# Nanobody substitutions at the surface of a bacterial nucleotidyltransferase domain

The target is a bacterial nucleotidyltransferase domain-containing protein.

Target sequence: MKTCIVPLFTELISIAMKTVGLAEPLRDALAPLAAKITAAFAYGSVAKRSDTAISNIDLMVISDSVIYADVYAALEPVSSRLGRTVNPTVYRRQQLARRVKKGAAFTTRVLQQPKIWLIGSEDVLPA

Starting nanobody, numbered sequentially rather than by an antibody scheme: QVQLQESGGGLVQPGGSLRLSCAASGTDLSIGTVGWYRQAPGKERELVASIDRFGELEYAESVEGRFTISRDNVKNTLYLQMNSLKPEDTAMYYCRDDTYDSWGQGTQVTVSS

Predicted starting complex, target first:
């Protein structure tokens, strides 16, 4: 009985996340860190609406104080519930600005792509 | 427990070359930004070169064209190839792993005629 209930509950949560969207559960997972995060958004196939149910979820997190290990730990539970790998990348504000100023191809392209905003908005990104 | 161990520093003449290594344990150097920083006496620690998880490189203006950063994911080791060394490159060189905000102990590079 208990074993059957646990797998069914996990499956119901996964279905609900597909019907509600990915932004809310990801934003909730980052909530304990939100005061230290300048910006966080999903990009790539998820943000372009070209993803499948098994596609990775790519996140960009901009913070001067939160490190990758903190973000990864915060996201692990939701990654497990979704059955999808969540790949965070963490940049400091000035690090991102320097890469944009130098025209770094990948970073600049990501900033020009559609985004699913979790924390912050376009206003906080470098021009 | 993250450990970063730099090696390869030493005394070289101007125009010479050195290759620095940073062997890592307790962290995966490929998942975050990793880099080399240096600190000369009386100066603040400054970025020399970095490589992020996407493989995008950054170099300080003063070393661009002379230094090459690279990462060996199999050995979990970060390298800095330093060519055409100048006296101004004299500093303690540190390896940093942004994933855990971790630093090595440093390796001294001295460029002197």
């Amino acid at each position: 009985m208990k074993t059957c209930i646990v797998p069914l509950f996990t499956e119901l949560i996964s279905i609900a996340m597909k019907t509600v969207g990915l932004a809310e559960p990801l934003r909730d997972a980052l909530a304990p860190l939100a005061a230290k995060i300048t910006a966080a958004f999903a990009y790539g196939s998820v943000a372009k609406r070209s993803d499948t149910a098994i596609s990775n979820i790519d996140l960009m997190v901009i913070s001067d104080s939160v490190i990758y290990a903190d973000v990864y730990a915060a996201l692990e539970p939701v990654s497990s519930r979704l059955g999808r790998t969540v790949n965070p990348t963490v940049y400091r504000r000035q690090q991102l600005a320097r890469r944009v100023k130098k025209g770094a191809a990948f970073t600049t392209r990501v900033l020009q792509q559609p985004k699913i905003w979790l924390i912050g908005s376009e206003d906080v990104l470098p021009a | 427990q993250v450990q970063l161990q730099e090696s390869g520093g030493g005394l070289v003449q101007p125009g010479g070359s050195l290759r620095l290594s940073c062997a890592a344990s307790g962290t995966d150097l490929s998942i975050g930004t990793v880099g080399w920083y240096r600190q000369a006496p009386g100066k603040e620690r400054e970025l020399v070169a970095s490589i992020d998880r996407f493989g995008e490189l950054e170099y300080a203006e003063s070393v661009e064209g002379r230094f090459t950063i690279s990462r060996d994911n199999v050995k979990n080791t970060l390298y800095l190839q330093m060519n055409s060394l100048k006296p101004e490159d004299t500093a303690m060189y540190y390896c940093r792993d942004d994933t855990y905000d971790s630093w090595g102990q440093g390796t001294q590079v001295t460029v002197s005629s």

All structures here are computer models, and the effects on binding are predicted from them, not measured.

## CDR2 and CDR1 against the target helices

The first variant makes E56→Y in CDR2, where the glutamate lies against target A104 and F106 and hydrogen-bonds to T107 and the F106 backbone. The modelled interface holds steady. Tyrosine rests on target R99 and A104, so new packing may offset the lost hydrogen bonds. The starting design remains the parent sequence, on which each variant is built until one improves on it.

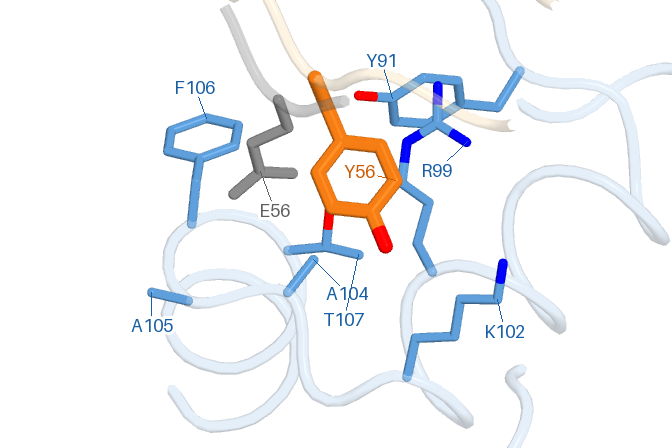
E56→Y near target R99, A104, F106 and T107, with the old side chain gray, the new one orange and target residues blue. In every panel, a dashed line is a polar contact in that particular model; the text counts only contacts that most of the models share.

In CDR1, I31→L alters a residue that leans on target Y68. There is no appreciable change in the modelled interface. Leucine reaches the same ring, suggesting that either aliphatic shape serves.

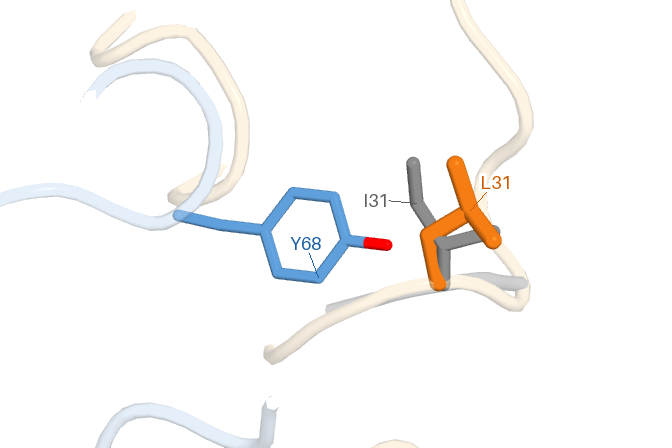
I31→L beside target Y68.

F54→Y adds a hydroxyl to the CDR2 ring that sits against target T89 and F106. The modelled interface deteriorates. No reliable binding arrangement emerges, so poor accommodation of the hydroxyl is only a guess.

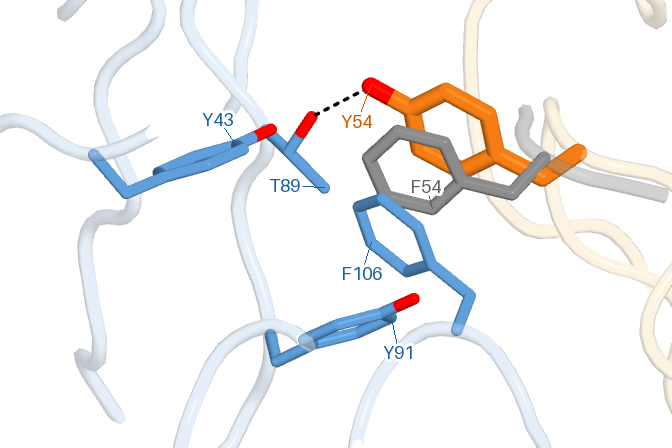
F54→Y among target Y43, T89, Y91 and F106.

E58→D shortens a CDR2 acid that touches target R98 and forms salt bridges with R98 and R99. The modelled interface improves greatly, and this becomes the parent sequence. Aspartate keeps its R98 contacts and pairs with target K102 instead of R99. The backbones of binder E56 and Y59 gain hydrogen bonds to target R99 and R98, respectively, while binder D98 replaces T33 as the partner of target Q95. The shorter side chain probably lets CDR2 settle closer to this basic helix.

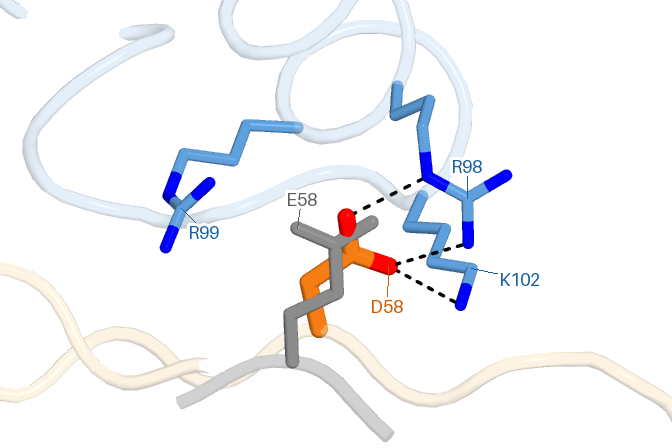
E58→D with target R98, R99 and K102.

## CDR3 along target I67 to A69, and the F106 patch

T99→I replaces a CDR3 threonine that contacts target Y68 and shares a backbone hydrogen bond with target A69. With isoleucine, the modelled interface deteriorates. Both contacts survive, but binder D101 comes away from target I67, perhaps reflecting a small shift of the loop.

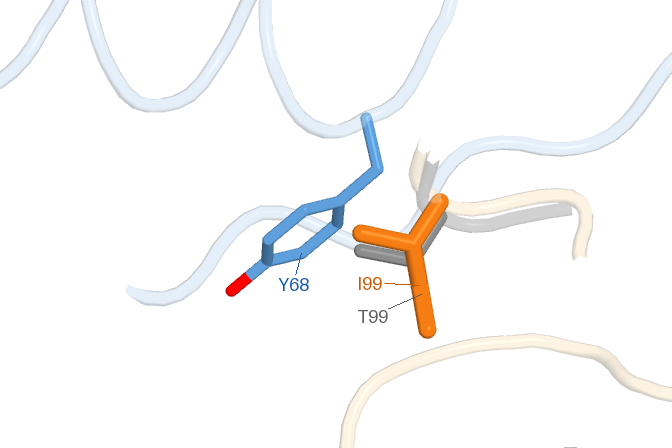
T99→I next to target Y68.

F54→M puts a flexible chain in place of the ring touching target T89 and F106. Here the modelled interface deteriorates. Methionine retains only F106, and binder E56 loses its hydrogen bonds to target T107. The ring may both span the patch and steady its neighbours.

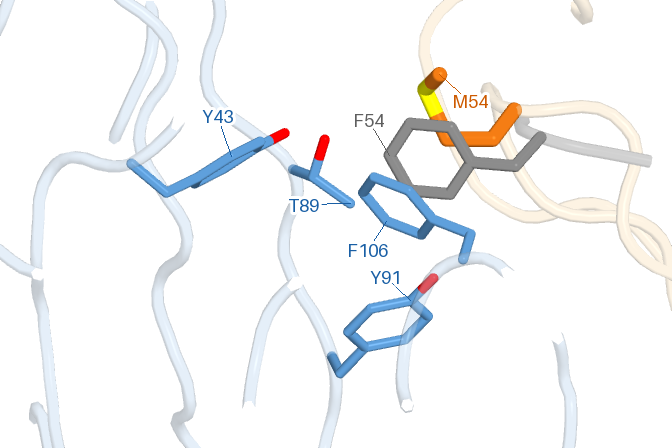
F54→M with target T89, Y91 and F106.

Binder Y100 in CDR3 covers target A69, and the next variant makes Y100→K. The modelled interface deteriorates. Lysine only grazes target I67 and A69, a nonpolar surface that probably suits a broad ring better than a mobile, charged chain.

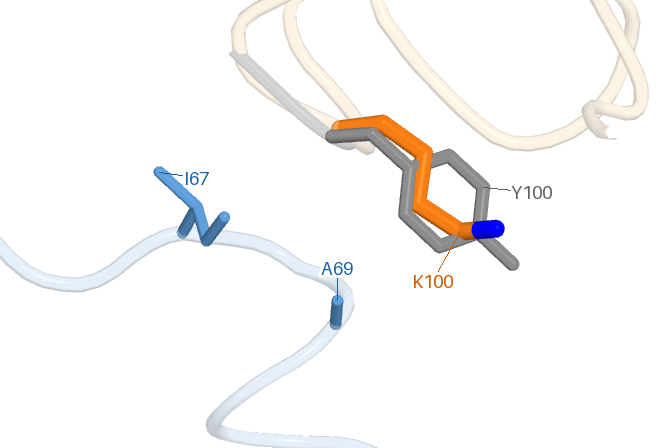
Y100→K near target I67 and A69.

D101→V removes the charge from the CDR3 residue lying against target I67. The result is a sharp deterioration of the modelled interface. Valine still touches I67, while binder S50 loses its hydrogen bond to target R99. These contacts do not readily explain so large an effect.

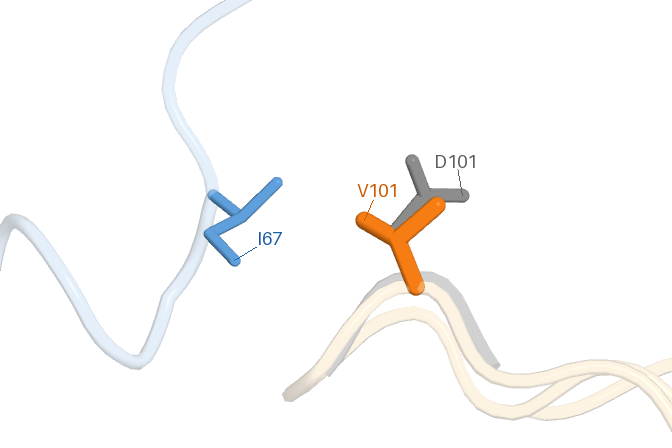
D101→V beside target I67.

## CDR1 and CDR2 around target Y91

One variant combines T33→L, I51→K and D58→H. In the parent sequence, T33 skims target Y91, Q95 and R99, I51 just reaches R99, and D58 pairs with target R98 and K102. The modelled interface deteriorates severely, with no dependable placement of the nanobody. Removing an acid and adding lysine near a basic helix is a plausible cause, though the substitutions cannot be separated.

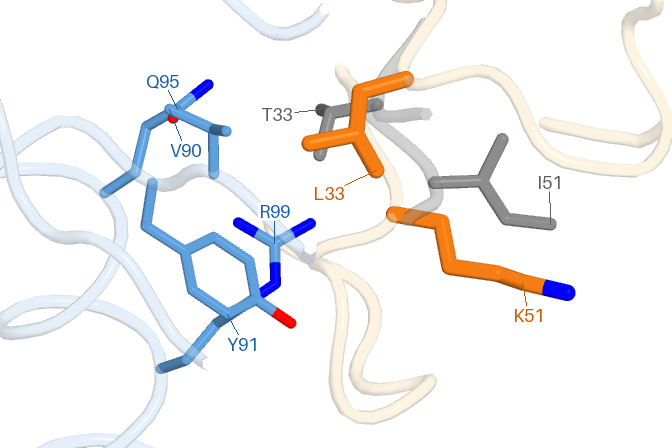
T33→L and I51→K laid onto the parent's pose, near target Y91, Q95 and R99.

T33→I alone changes the CDR1 residue that brushes target Y91, Q95 and R99. The modelled interface improves, so I33 joins the parent sequence. Isoleucine makes firmer contact with Y91 and Q95. It keeps threonine's branching next to the backbone while adding nonpolar bulk, which likely fills spare room.

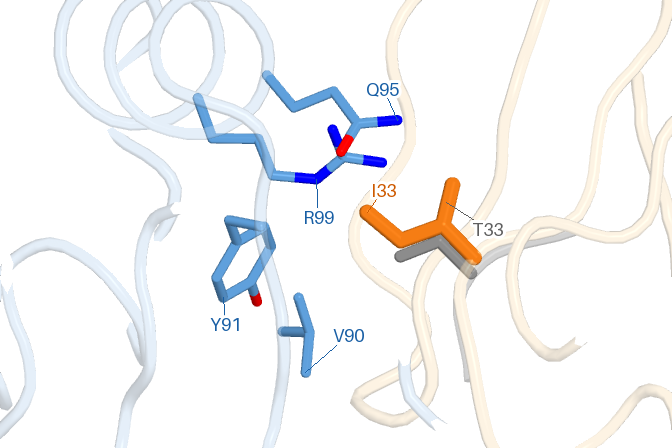
T33→I facing target Y91, Q95 and R99.

F54→I, Y59→R and Y100→R come together. Beforehand, binder F54 touches target T89 and F106, the binder Y59 backbone bonds to target R98 and K102, and binder Y100 covers target A69. The modelled interface deteriorates greatly. I54 keeps only F106, R59 keeps only K102, and R100 hardly reaches the target. Binder R53 trades its earlier contacts for a hydrogen bond to T89, and binder E56 loses the target T107 backbone. Lost aromatic packing and added positive charge could both contribute.

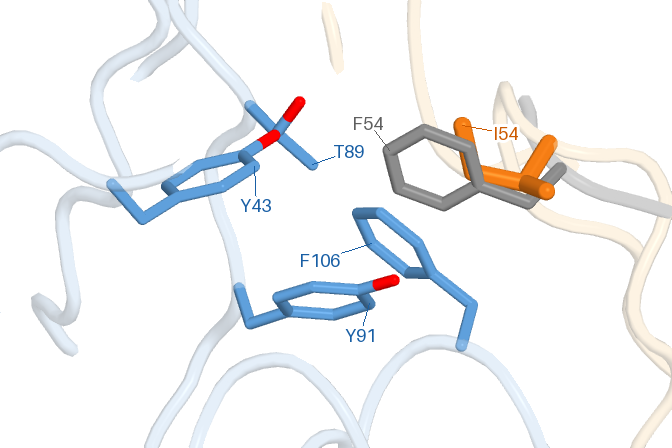
F54→I among target Y43, T89, Y91 and F106.

D52→Y, F54→L and D58→S all fall in CDR2. Binder D52 hydrogen-bonds to target Y91 and pairs with R99, binder F54 meets target T89 and F106, and binder D58 bridges to target R98 and K102. A large deterioration of the modelled interface follows, and no trustworthy complex is predicted. Losing both acids opposite the basic helix may be responsible, although the altered side-chain shapes could matter too.

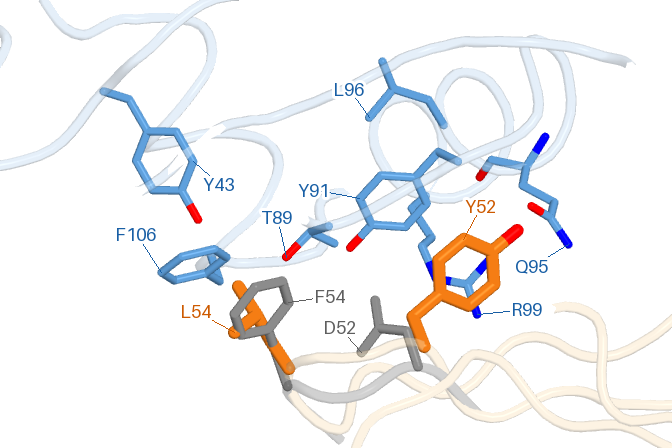
F54→L and D52→Y laid onto the parent's pose, near target T89, Y91, R99 and F106.

## From target Y68 to R92, Q95 and R99

T99→V swaps a hydroxyl for a methyl where CDR3 touches target Y68 and bonds to the A69 backbone. The modelled interface is essentially unchanged. Valine preserves both contacts, so the hydroxyl appears dispensable.

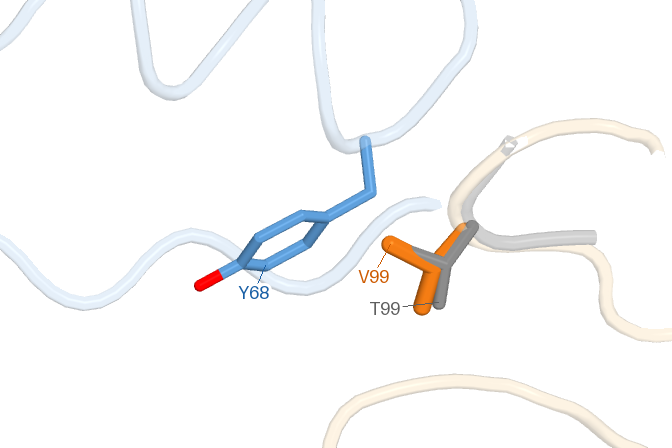
T99→V beside target Y68.

The next variant carries V34→S, S50→D and D98→E. Binder V34 has no lasting target contact, S50 hydrogen-bonds to target R99, and binder D98 pairs with target R92 and bonds to Q95. The modelled interface improves, and all three enter the parent sequence. D50 now forms a salt bridge with R99, E98 keeps the same partners, and S34 still makes no steady contact, while binder I33 loses its packing against Q95. The new charge pair is an appealing explanation, but this variant does not isolate it.

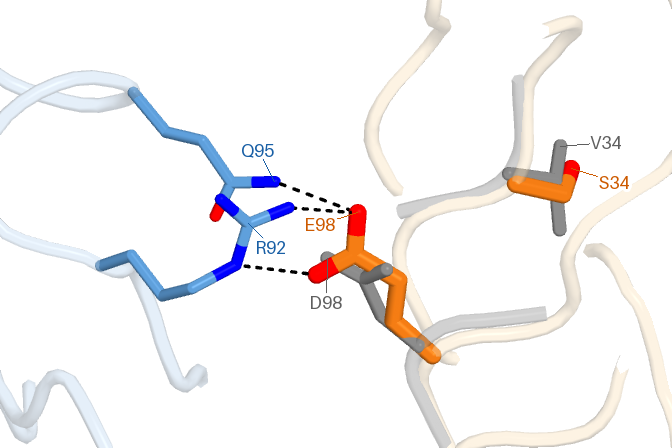
D98→E and V34→S, with target R92 and Q95.

D50→S and E98→D reverse two of those substitutions, accompanied by L57→T. In the parent sequence, D50 pairs with target R99, L57 grazes it, and E98 engages target R92 and Q95. The modelled interface deteriorates. S50 offers R99 only a hydrogen bond, T57 and D98 match their predecessors' contacts, and binder I33 regains Q95. This fits a role for the charge at position 50, without excluding the other substitutions.

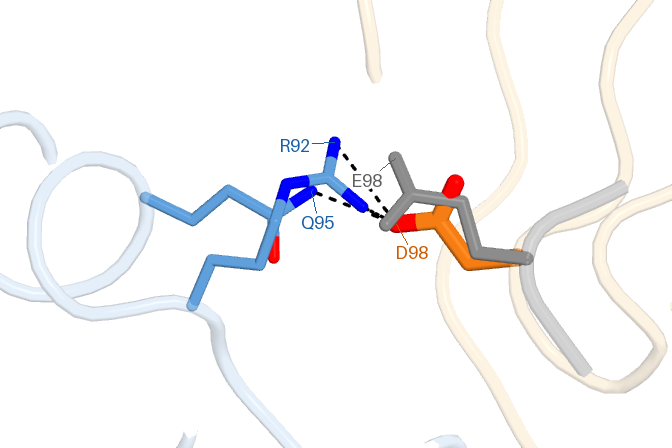
E98→D opposite target R92 and Q95.

D50→L replaces the acid paired with target R99 by a similarly shaped hydrocarbon. The modelled interface deteriorates markedly. Leucine lies against target Q95 instead, and other links disappear: the binder E56 and Y59 backbone bonds to target R99 and R98, and the salt bridge from framework E64 to target K102. Compared with leucine, aspartate seems to keep a whole stretch of the nanobody seated on the helix.

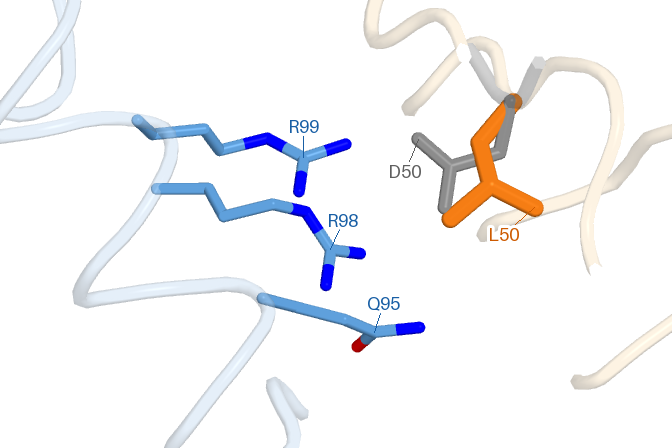
D50→L near target Q95, R98 and R99.

## The target strand at T89, and the Y68 ring

R53→N shortens a CDR2 residue that hydrogen-bonds to the target P88 backbone and lies along T89. The modelled interface stays about level. Asparagine hydrogen-bonds to T89 and binder F54 gains contact with target Y91, apparently an even exchange.

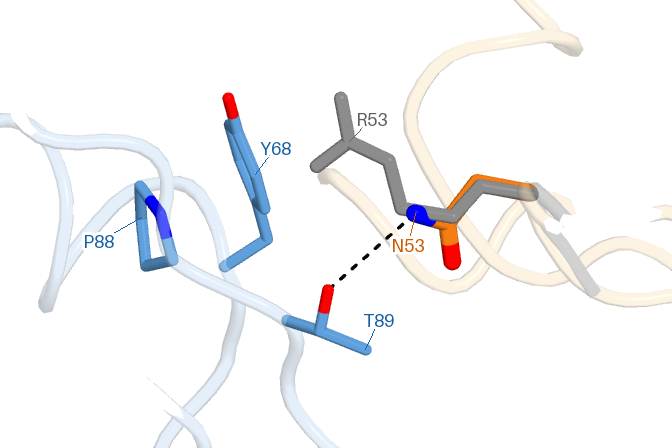
R53→N with target Y68, P88 and T89.

F54→R introduces a charge where the phenyl ring meets target T89 and F106. In this variant the modelled interface deteriorates. Arginine keeps only F106, binder R53 stops packing against T89, and binder E56 loses a hydrogen bond to target T107. As with methionine, a flexible chain seems unable to support the loop as phenylalanine does.

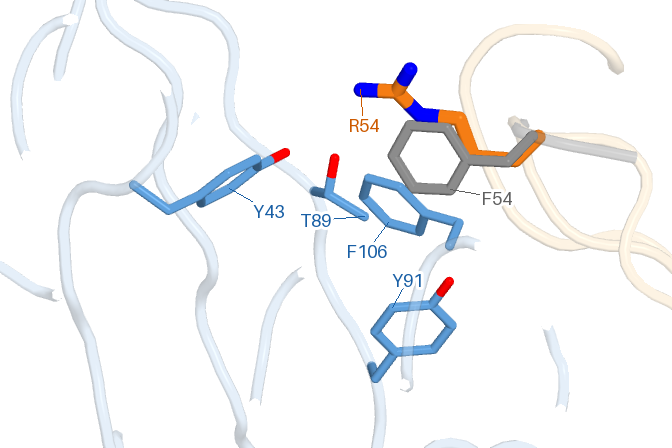
F54→R near target T89, Y91 and F106.

T99→L enlarges the residue that contacts target Y68 and the A69 backbone. The modelled interface neither improves nor deteriorates appreciably, and both contacts persist. A backbone hydrogen bond may make this position fairly tolerant. Why isoleucine fares worse than valine or leucine is unclear, though it is tested in an earlier parent sequence.

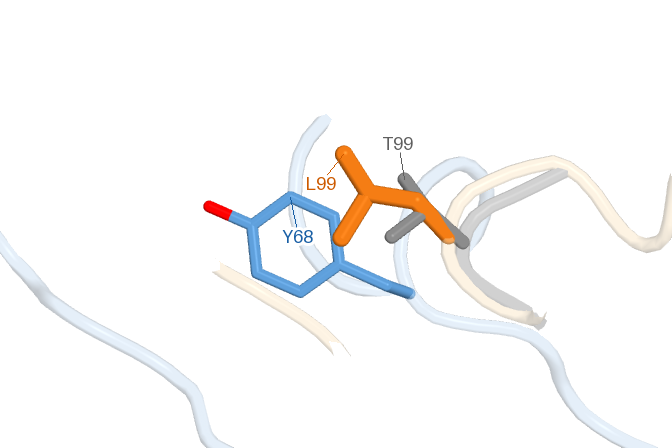
T99→L next to target Y68.

## The whole interface

The best design carries T33→I, V34→S, S50→D, E58→D and D98→E. Its modelled interface improves greatly on the starting one and is predicted with confidence.

Final sequence: QVQLQESGGGLVQPGGSLRLSCAASGTDLSIGISGWYRQAPGKERELVADIDRFGELDYAESVEGRFTISRDNVKNTLYLQMNSLKPEDTAMYYCRDETYDSWGQGTQVTVSS

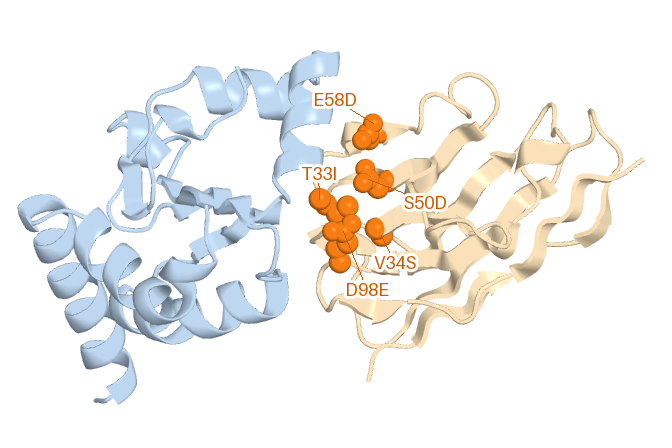
The final complex, with the target pale blue, the binder pale orange and side chains that differ from the start as orange spheres.

The predictions favor acidic side chains opposite the target's basic residues: binder D50 and D52 at target R99, binder D58 at target R98 and K102, framework E64 at K102, and binder E98 at target R92. Length matters as well as charge, with aspartate strongly preferred to glutamate at position 58. Backbone hydrogen bonds from binder positions 56, 59 and 99 complete this network.

For packing, they favor binder I33 against target Y91, binder F54 across target T89 and F106, and binder Y100 over target A69. Binder positions 31, 53, 56 and 99 each accept at least one alternative, without gain.

They disfavor replacing binder F54, even with tyrosine, as well as leucine at 50, lysine at 100 and, for less clear reasons, isoleucine at 99 and valine at 101. Combinations that strip acids from CDR2 or trade aromatic rings for positive charges are also predicted to weaken binding.